Client: My target is a class I adenylate-forming enzyme family protein from Microbacteriaceae: MTTYGASETSGGCVYDGVPFDTVHAEVLDGELQLTGPMLAEGYLGDDERTAAVFTERDGRRWYRTGDAATIEDGRVRVSGRLDDVVVSGGEKVPLGAVERVVRELPGQDGAVVTRRASGEWGEVPVVVTERAVPLEVVRARVGDALGRAARPAVVLVVDRMPMLPSGKPDRRAVRALADPDA

My starting design is a 73-residue minibinder: MAEIEFYEKKNGDIVVELKDGGIPIIVTFPGEDDEEIRLRHRIEALEMIQRARNLLGLNSPYKVREKIEDDDE

Modelled complex:
């Protein structure tokens, strides 16, 4: 069973692509948006982020997921993060796909894939993990699955993943570890 | 006493590691033929380690050991 959810939706709200009875999903400008009684009120102490992420439309309050998706026959298919596609060596690399492949490696189910500026070739994927894994192993697996341009350029091993209070990785903090321009 | 150590693996990968007797922080970059890029990656790895240290609240004293080349004899 495939579950989609977030701390902003109080956990899982779409199961095998099908929203719960009280949850409505739409795709607006390629972005998956969700509405329903499960939505958080916002981000504590960050009204600008709250207003950017939670919008009003058609008399309903919508959560902008930042995920690219399509909906066919009432089923949601998430294709990756809208903000997590990098251009590396002239190719588009969906970081969500890279992360999924990395998380299949032994011990890497908590790994996070982010991005950093590369001085020569735009942006490159970076793996941040709590459990050591050789860079060559990661690059081989990702290269085989997604092609050479998708291969991570860095592995950063940390003793603790930056986490939101929700228990999800703090992806802004993770990016700040990896990316000097963030 | 914590130490930051620079070294290369046999496959050319550049590794920078913070060691303090506990859980290490490790950054690995792939090997590059261009020496300017290799130097830049060492510097960026050190900066990643410093950012990770700051985020995790690690304020203990440490030494930096930069062993990028063999000692002259």
């Amino acid at each position: 069973m495939t579950t989609y959810g977030a701390s902003e939706t109080s956990g899982g709200c779409v199961y095998d692509g099908v929203p719960f009875d009280t949850v409505h999903a739409e795709v607006l400008d390629g972005e998956l948006q969700l509405t329903g009684p499960m939505l958080a009120e916002g981000y504590l102490g960050d009204d600008e982020r709250t207003a950017a992420v939670f919008t009003e439309r058609d008399g309903r309050r919508w959560y902008r997921t930042g995920d690219a998706a399509t909906i066919e026959d009432g089923r949601v298919r998430v294709s990756g993060r809208l903000d997590d596609v990098v251009v590396s060596g002239g190719e588009k690399v969906p970081l969500g796909a890279v992360e999924r492949v990395v998380r299949e490696l032994p011990g890497q189910d908590g790994a996070v894939v982010t991005r950093r500026a590369s001085g020569e070739w735009g942006e490159v994927p970076v793996v941040v993990t709590e459990r050591a894994v050789p860079l060559e192993v990661v690059r081989a697996r990702v290269g085989d699955a997604l092609g050479r341009a998708a291969r991570p350029a860095v592995v950063l091993v940390v003793d603790r993943m930056p986490m939101l209070p929700s228990g999800k990785p703090d992806r802004r903090a993770v990016r700040a570890l990896a990316d000097p321009d963030a | 006493m914590a130490e930051i150590e620079f070294y290369e693996k046999k496959n050319g990968d550049i590794v920078v590691e913070l060691k303090d007797g506990g859980i290490p922080i490790i950054v690995t970059f792939p090997g590059e033929d261009d020496e300017e890029i290799r130097l830049r990656h060492r510097i960026e790895a050190l900066e990643m380690i410093q950012r990770a240290r700051n985020l995790l609240g690690l304020n203990s004293p440490y030494k930096v050991r930069e062993k990028i080349e063999d000692d002259d004899e």

Where does it sit?

Consultant: Its third strand pairs with the target strand carrying Val155 and Val157. Its helix covers a hydrophobic patch formed by target Val154, Leu177 and Ala178, with charged Arg116, Glu136, Asp159 and Arg160 around the site. Every residue I mention above 100 is the target's; the rest are the binder's. The structures and binding outcomes are all computed, not measured. Each mutant is compared with the parent, meaning the best design so far.

Client: Tell me whether Val16 to Ala, Ile25 to Leu and Glu73 to Gln together affect binding.

Consultant: They seem to: predicted binding weakens, so the parent stays. Ile25 only grazes target Leu156 and Val157, and the other two have no stable contact, yet the mutant has no reliable placement. Changing two strand residues may disturb the binder's own packing.

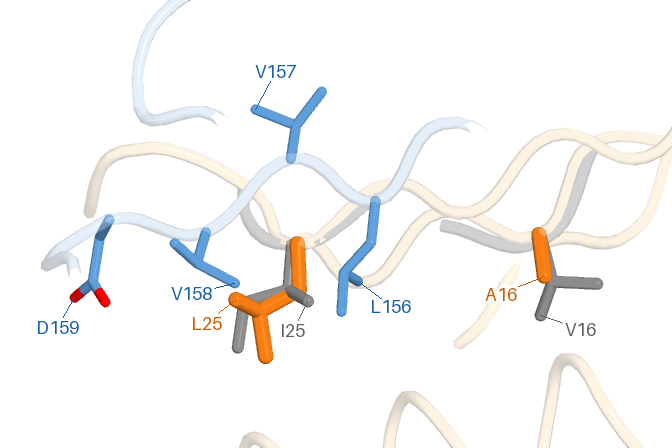
Ile25 to Leu and Val16 to Ala, with old side chains gray, new ones orange, and target Leu156 through Asp159 blue. The close-ups each come from a single predicted structure, whose polar contacts are dashed; the description keeps to bonds found in a majority of the models.

Client: Is combining Lys9 to Asn, Thr28 to Leu and Leu56 to Asp expected to increase affinity?

Consultant: No; a large decrease is expected. In the parent, Lys9 forms a salt bridge with target Glu136, Thr28 lies against Leu135 while pairing with the Val155 backbone, and Leu56 contacts Arg160. The mutant cannot be placed with confidence, and with three contact positions changed, none can be singled out.

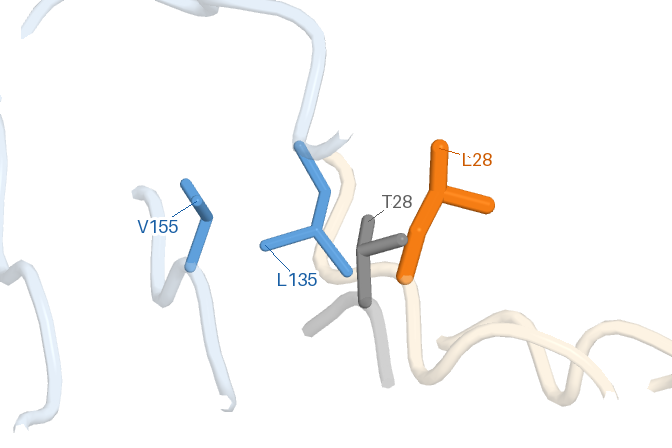
Thr28 to Leu, overlaid on the parent's pose, with target Leu135 and Val155.

Client: Does the Met48 to Leu mutant enhance binding?

Consultant: No, it sharply reduces predicted binding. Met48 reaches from the helix to target Val154 and Ala178, and with leucine no convincing complex emerges. Leucine is also hydrophobic, but shorter and branched, so shape probably matters here.

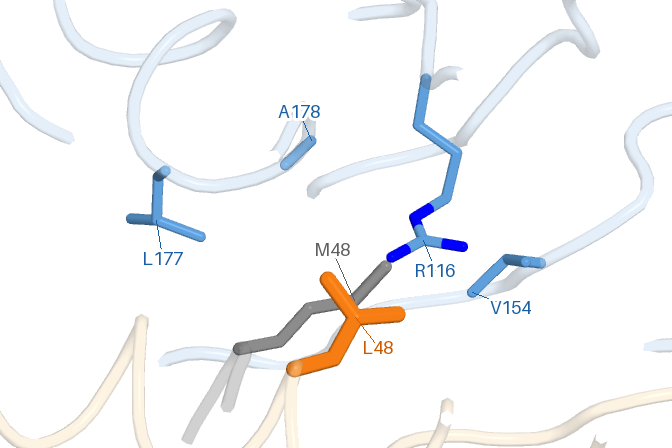
Met48 to Leu, with target Arg116, Val154, Leu177 and Ala178.

Client: Tell me whether Arg51 to Glu affects binding.

Consultant: It seems to: modelled binding weakens greatly. Arg51 hydrogen bonds to the backbone of target Ala176 and Leu177 and rests against Leu177 and Pro180. Carbonyls at the end of a helix suit a positive hydrogen bond donor. Glutamate is negative and cannot donate, which may be why this mutant has no settled position.

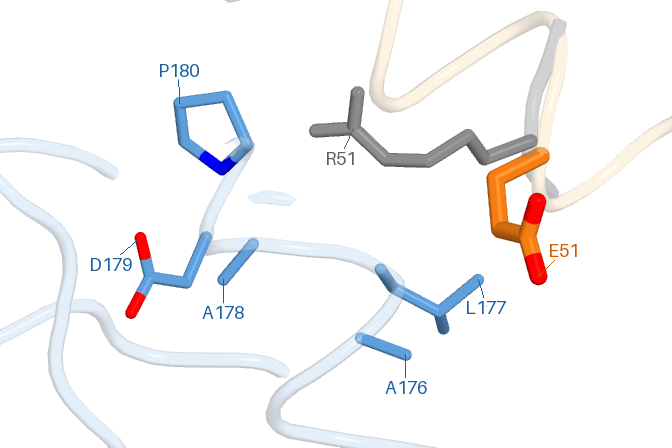
Arg51 to Glu, overlaid on the parent's pose, with target Ala176 through Pro180.

Client: Is Met48 to Val expected to increase affinity?

Consultant: No; a steep drop is expected. Methionine's packing against target Val154 and Ala178 again gives way to an uncertain complex. Both shorter, branched replacements fare badly, suggesting that this patch needs methionine's reach and flexibility.

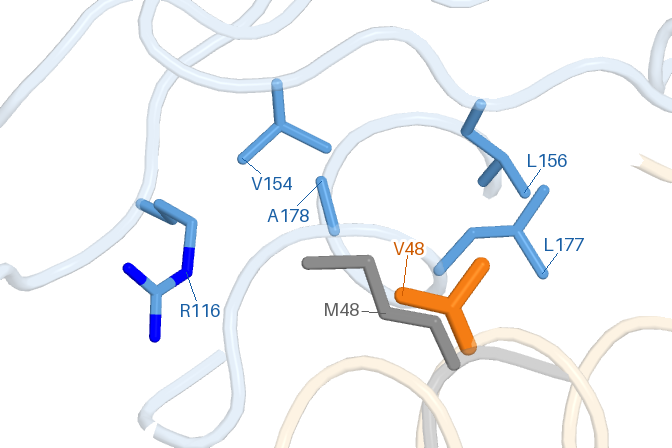
Met48 to Val, overlaid on the parent's pose, with target Val154, Leu156, Leu177 and Ala178.

Client: Does the Ile37 to Leu mutant enhance binding?

Consultant: No, predicted binding is essentially unaltered, so Ile37 stays. Neither side chain keeps a contact with the target from this helix position. Binder Pro30 loses its packing against target Arg139, apparently at little cost.

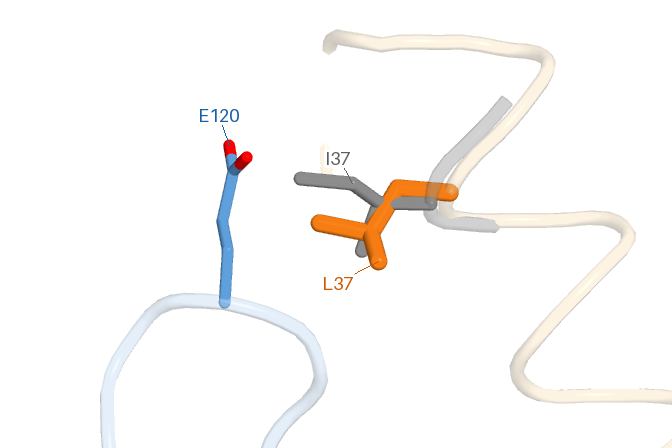
Ile37 to Leu, with target Glu120.

Client: Tell me whether Ile25 to Met with Phe29 to Tyr affects binding.

Consultant: It seems to: predicted binding is far weaker. Both sit on the pairing strand, where Ile25 brushes the target and Phe29 lies against its Val154. The mutant has no dependable pose. Burying tyrosine's hydroxyl could be costly, or methionine could unsettle the strand; the pair cannot distinguish these.

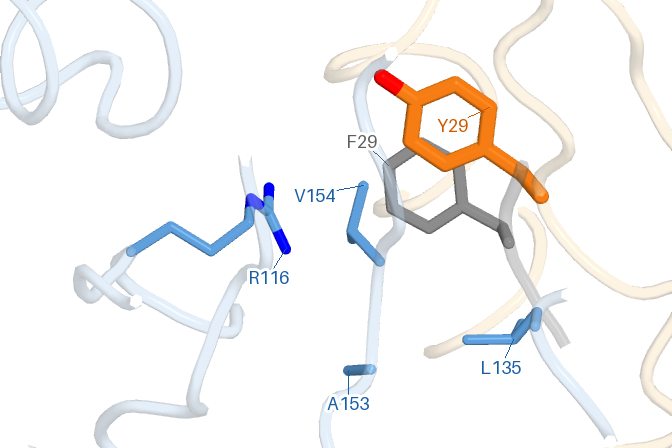
Phe29 to Tyr, overlaid on the parent's pose, with target Arg116, Leu135, Ala153 and Val154.

Client: Is Asp13 to Leu expected to increase affinity?

Consultant: No; a large decrease is expected. Asp13, on the second strand, sits near the similarly charged target Glu136, so removing its charge looks attractive. Yet the leucine mutant cannot be reliably positioned. The contacts don't explain this.

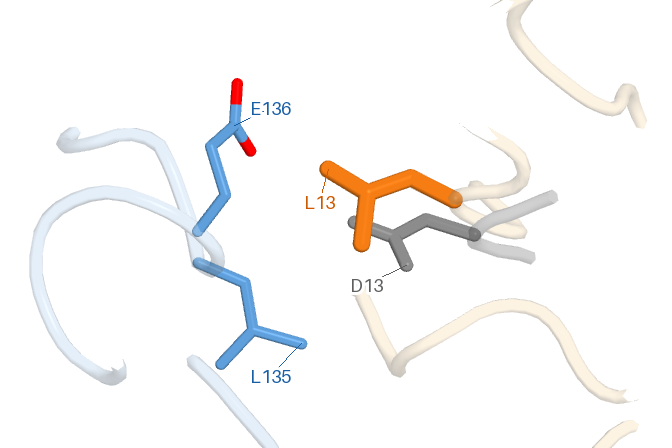
Asp13 to Leu, with target Leu135 and Glu136.

Client: Does the mutant with Tyr7 to Phe, Lys9 to Asn and Ile26 to Thr enhance binding?

Consultant: Yes, it enhances predicted binding and becomes the parent. Thr26 keeps isoleucine's backbone hydrogen bonding and packing with target Val157, while position 7 has no lasting contact either way. The Lys9 salt bridge to Glu136 disappears, binder Asn11 now leans on that glutamate, and Pro30 leaves Arg139. The salt bridge is dispensable in this combination, but the source of the gain is unclear from this mutant alone.

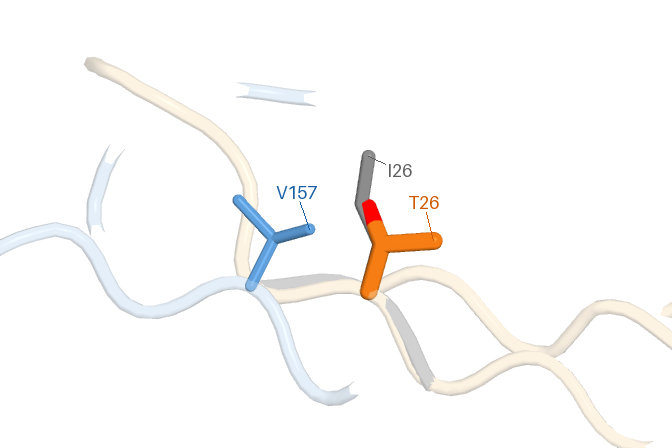
Ile26 to Thr, with target Val157.

Client: Tell me whether Ile23 to Leu, Thr26 to Val and Thr28 to Val together affect binding.

Consultant: They seem to: computed binding weakens severely. These third-strand residues meet target Asp159, Val157 and Leu135 respectively, and the mutant has no well-defined placement. Valine resembles threonine in shape but lacks its hydroxyl, so lost polarity may matter, though Leu23 could also be responsible.

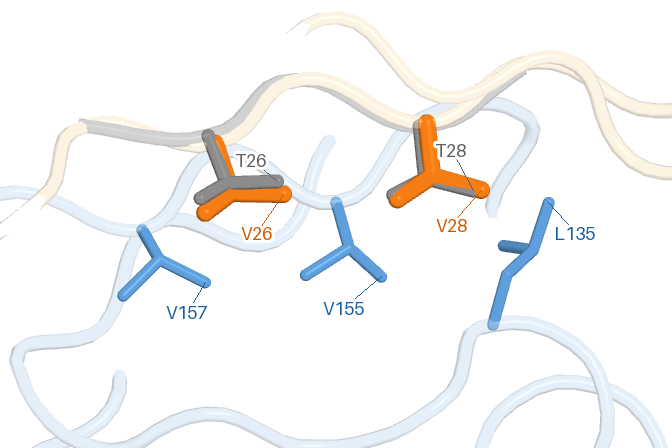
Thr28 to Val and Thr26 to Val, overlaid on the parent's pose, with target Leu135, Val155 and Val157.

Client: Is Thr26 to Ile, on its own, expected to increase affinity?

Consultant: No; a decrease is expected, so Thr26 stays. This reversal isolates position 26 and shows that threonine contributes in this parent. Both residues pair with and lie against target Val157, so the contacts don't say why. Perhaps a smaller, polar side chain that still favors strands fits better.

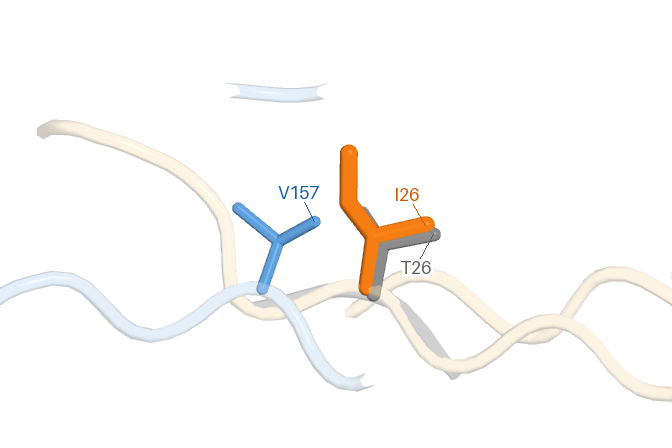
Thr26 to Ile, with target Val157.

Client: Does the mutant with Arg53 to Met and Leu56 to Asn enhance binding?

Consultant: Yes, modelled binding improves, and both mutations carry forward. On the helix, Leu56's packing against target Arg160 is exchanged for a hydrogen bond from Asn56 to Asp159. A polar residue plausibly suits this charged edge. Position 53 has no persistent target contact before or after, but an indirect contribution remains possible.

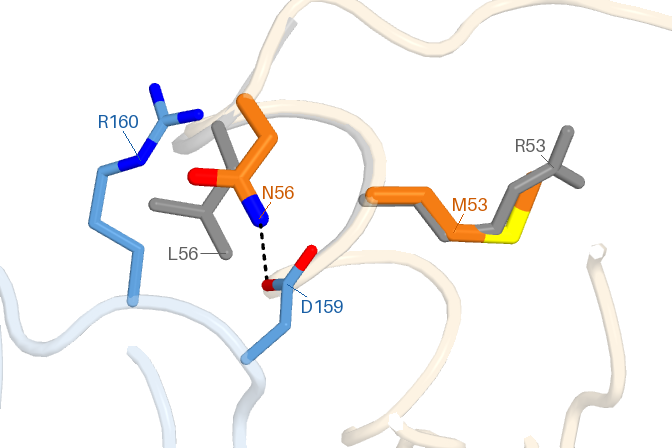
Leu56 to Asn and Arg53 to Met, with target Asp159 and Arg160.

Client: Tell me whether Pro24 to Lys affects binding.

Consultant: It seems to: predicted binding improves, giving a new parent. Pro24 skims target Val157, and Lys24 only skims Val157, Val158 and Asp159, while Asn56 loses its hydrogen bond to Asp159. Contacts explain little here. Proline lacks a backbone NH and fits strands poorly, so replacing it may steady the pairing strand.

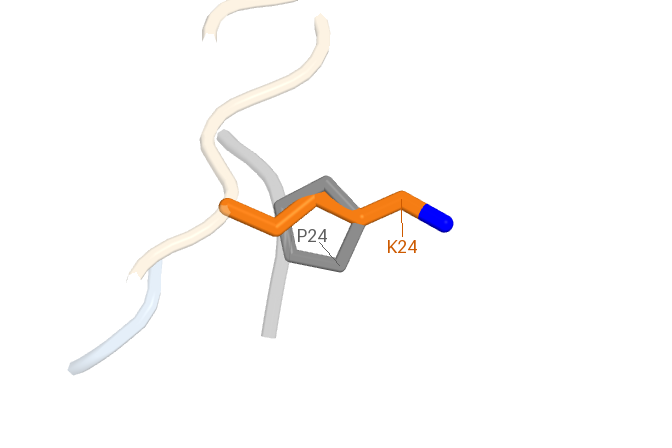
Pro24 to Lys, with no target residue near enough to be drawn.

Client: Is Arg51 to Phe with Leu55 to Val expected to increase affinity?

Consultant: No; a large decrease is expected. Both parent residues press against target Leu177, and Arg51 also bonds to the Ala176 and Leu177 backbone. The mutant yields no trustworthy complex. Phenylalanine cannot supply those hydrogen bonds, echoing the glutamate result, although the shorter Val55 may share the blame.

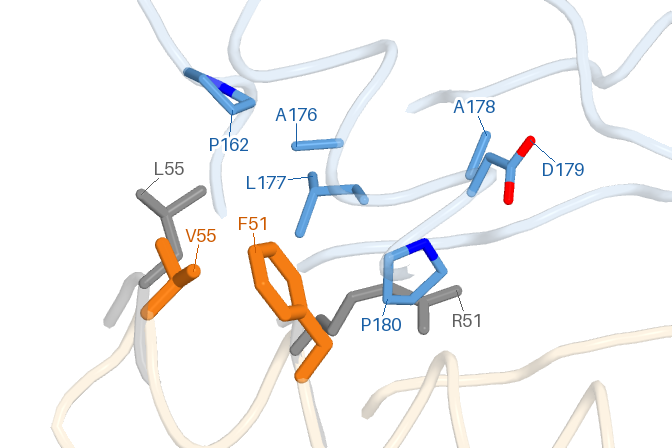
Arg51 to Phe and Leu55 to Val, with target Pro162 and Ala176 through Pro180.

Client: Does the Asn11 to Gln mutant enhance binding?

Consultant: No, computed binding is about the same, and Asn11 is kept. From its loop, Asn11 now both touches and hydrogen bonds to target Glu136. The longer glutamine keeps only the packing, suggesting that this bond adds little.

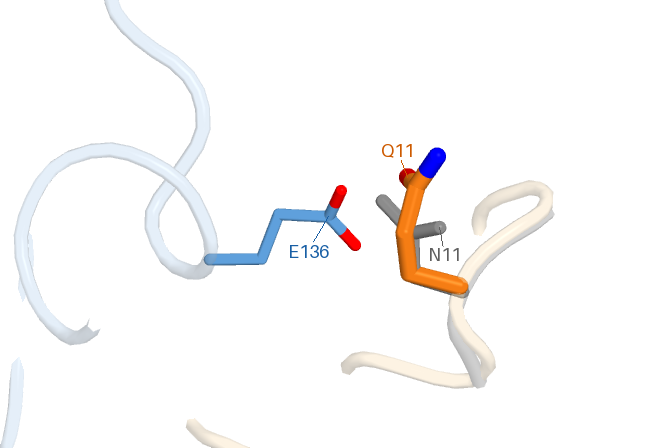
Asn11 to Gln, with target Glu136.

Client: Tell me whether Pro30 to Ala affects binding.

Consultant: It seems to: predicted binding improves, and Ala30 joins the parent. Pro30, just past the third strand, rests on target Leu135 and Arg139. Alanine gives up Leu135, keeps Arg139, and adds packing and a backbone hydrogen bond with Ala153. Binder Phe29 also gains contact with Arg116. Restoring a backbone NH probably lets the strand pairing extend.

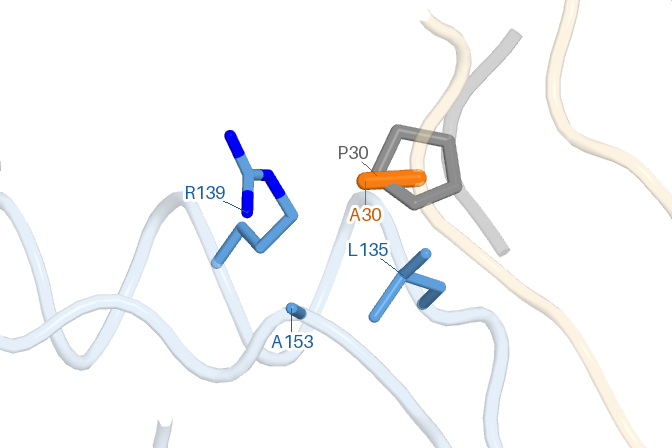
Pro30 to Ala, with target Leu135, Arg139 and Ala153.

Client: Is combining Leu39 to Gln, Leu55 to Ile and Asn56 to Arg expected to increase affinity?

Consultant: Yes, an increase is expected, and all three carry forward. Where Asn56 hardly reaches target Arg160, Arg56 lies against it despite their like charges and forms a salt bridge with Asp159. Ile55 keeps leucine's contact with Leu177 but not Pro162, position 39 makes no consistent contact, and binder Ile25 gains packing against Val158. The salt bridge is a plausible cause, though it is not isolated.

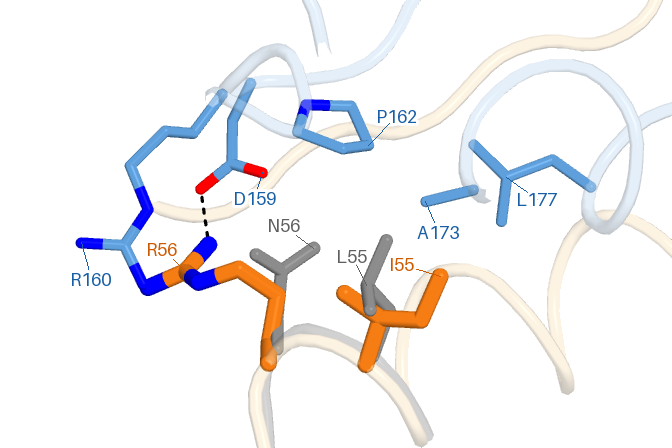
Leu55 to Ile and Asn56 to Arg, with target Asp159, Arg160, Pro162 and Leu177.

Client: Does the mutant with Asp13 to Glu and Ile55 to Tyr enhance binding?

Consultant: No, predicted binding is about unchanged, so the parent stays. Glu13 settles against target Leu135, which aspartate only brushes, and Tyr55 reaches Pro162 as well as Leu177. Binder Met48 and Arg56 add packing with Arg116 and Asp159 respectively. Extra contacts need not make a better design.

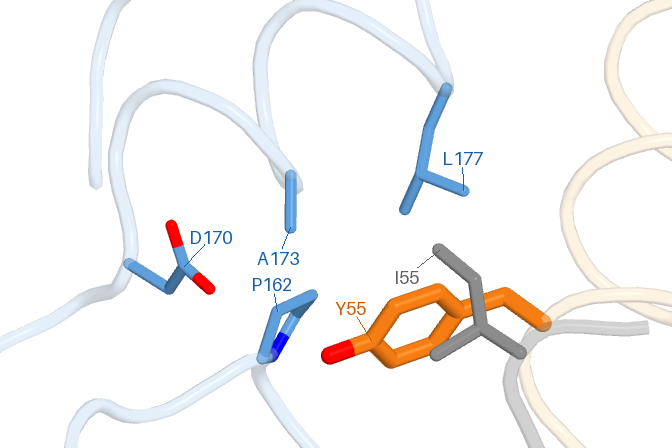
Ile55 to Tyr, with target Pro162, Asp170, Ala173 and Leu177.

Client: Which design is best overall?

Consultant: The current parent, which has a confidently modelled interface and is predicted to bind far better than the start. It carries Phe7, Asn9, Lys24, Thr26, Ala30, Gln39, Met53, Ile55 and Arg56: MAEIEFFENKNGDIVVELKDGGIKITVTFAGEDDEEIRQRHRIEALEMIQRAMNIRGLNSPYKVREKIEDDDE

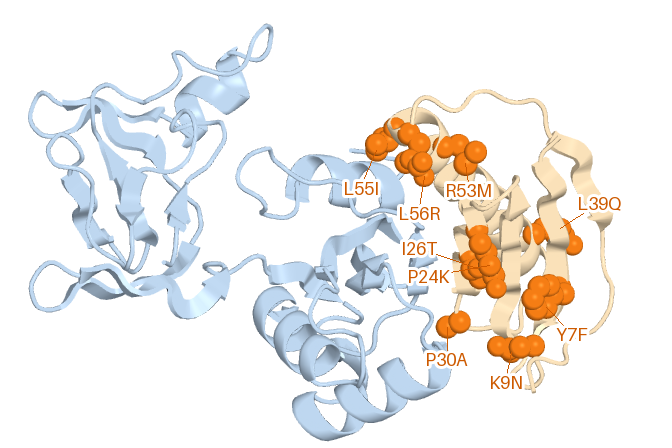
The whole final complex, with the target pale blue, the binder pale orange, and side chains that differ from the start as orange spheres.

Client: So what does this target want from a binder?

Consultant: The predictions favor a strand whose backbone pairs with target Val157, Val155 and Ala153 through binder positions 26, 28 and 30. Threonine is preferred to isoleucine at 26, and lysine at 24 and alanine at 30 are each preferred to proline. Ile23, Ile25, Thr28 and Phe29 supply packing along that strand. Mutants changing them fare worse, but always with several mutations at once, so their individual requirements remain uncertain.

On the helix, the predictions favor long, flexible Met48 over target Val154 and Ala178, and Arg51 donating hydrogen bonds to the Ala176 and Leu177 backbone. Position 55 seems to accept several bulky side chains against Leu177. Arg56 and Glu44 offer complementary charges to Asp159 and Arg116, though Arg56 arrives with other mutations and Glu44 is never varied.

They argue against shorter, branched residues at 48, against giving up arginine at 51, and against leucine in place of the acidic residue at 13, even with target Glu136 nearby.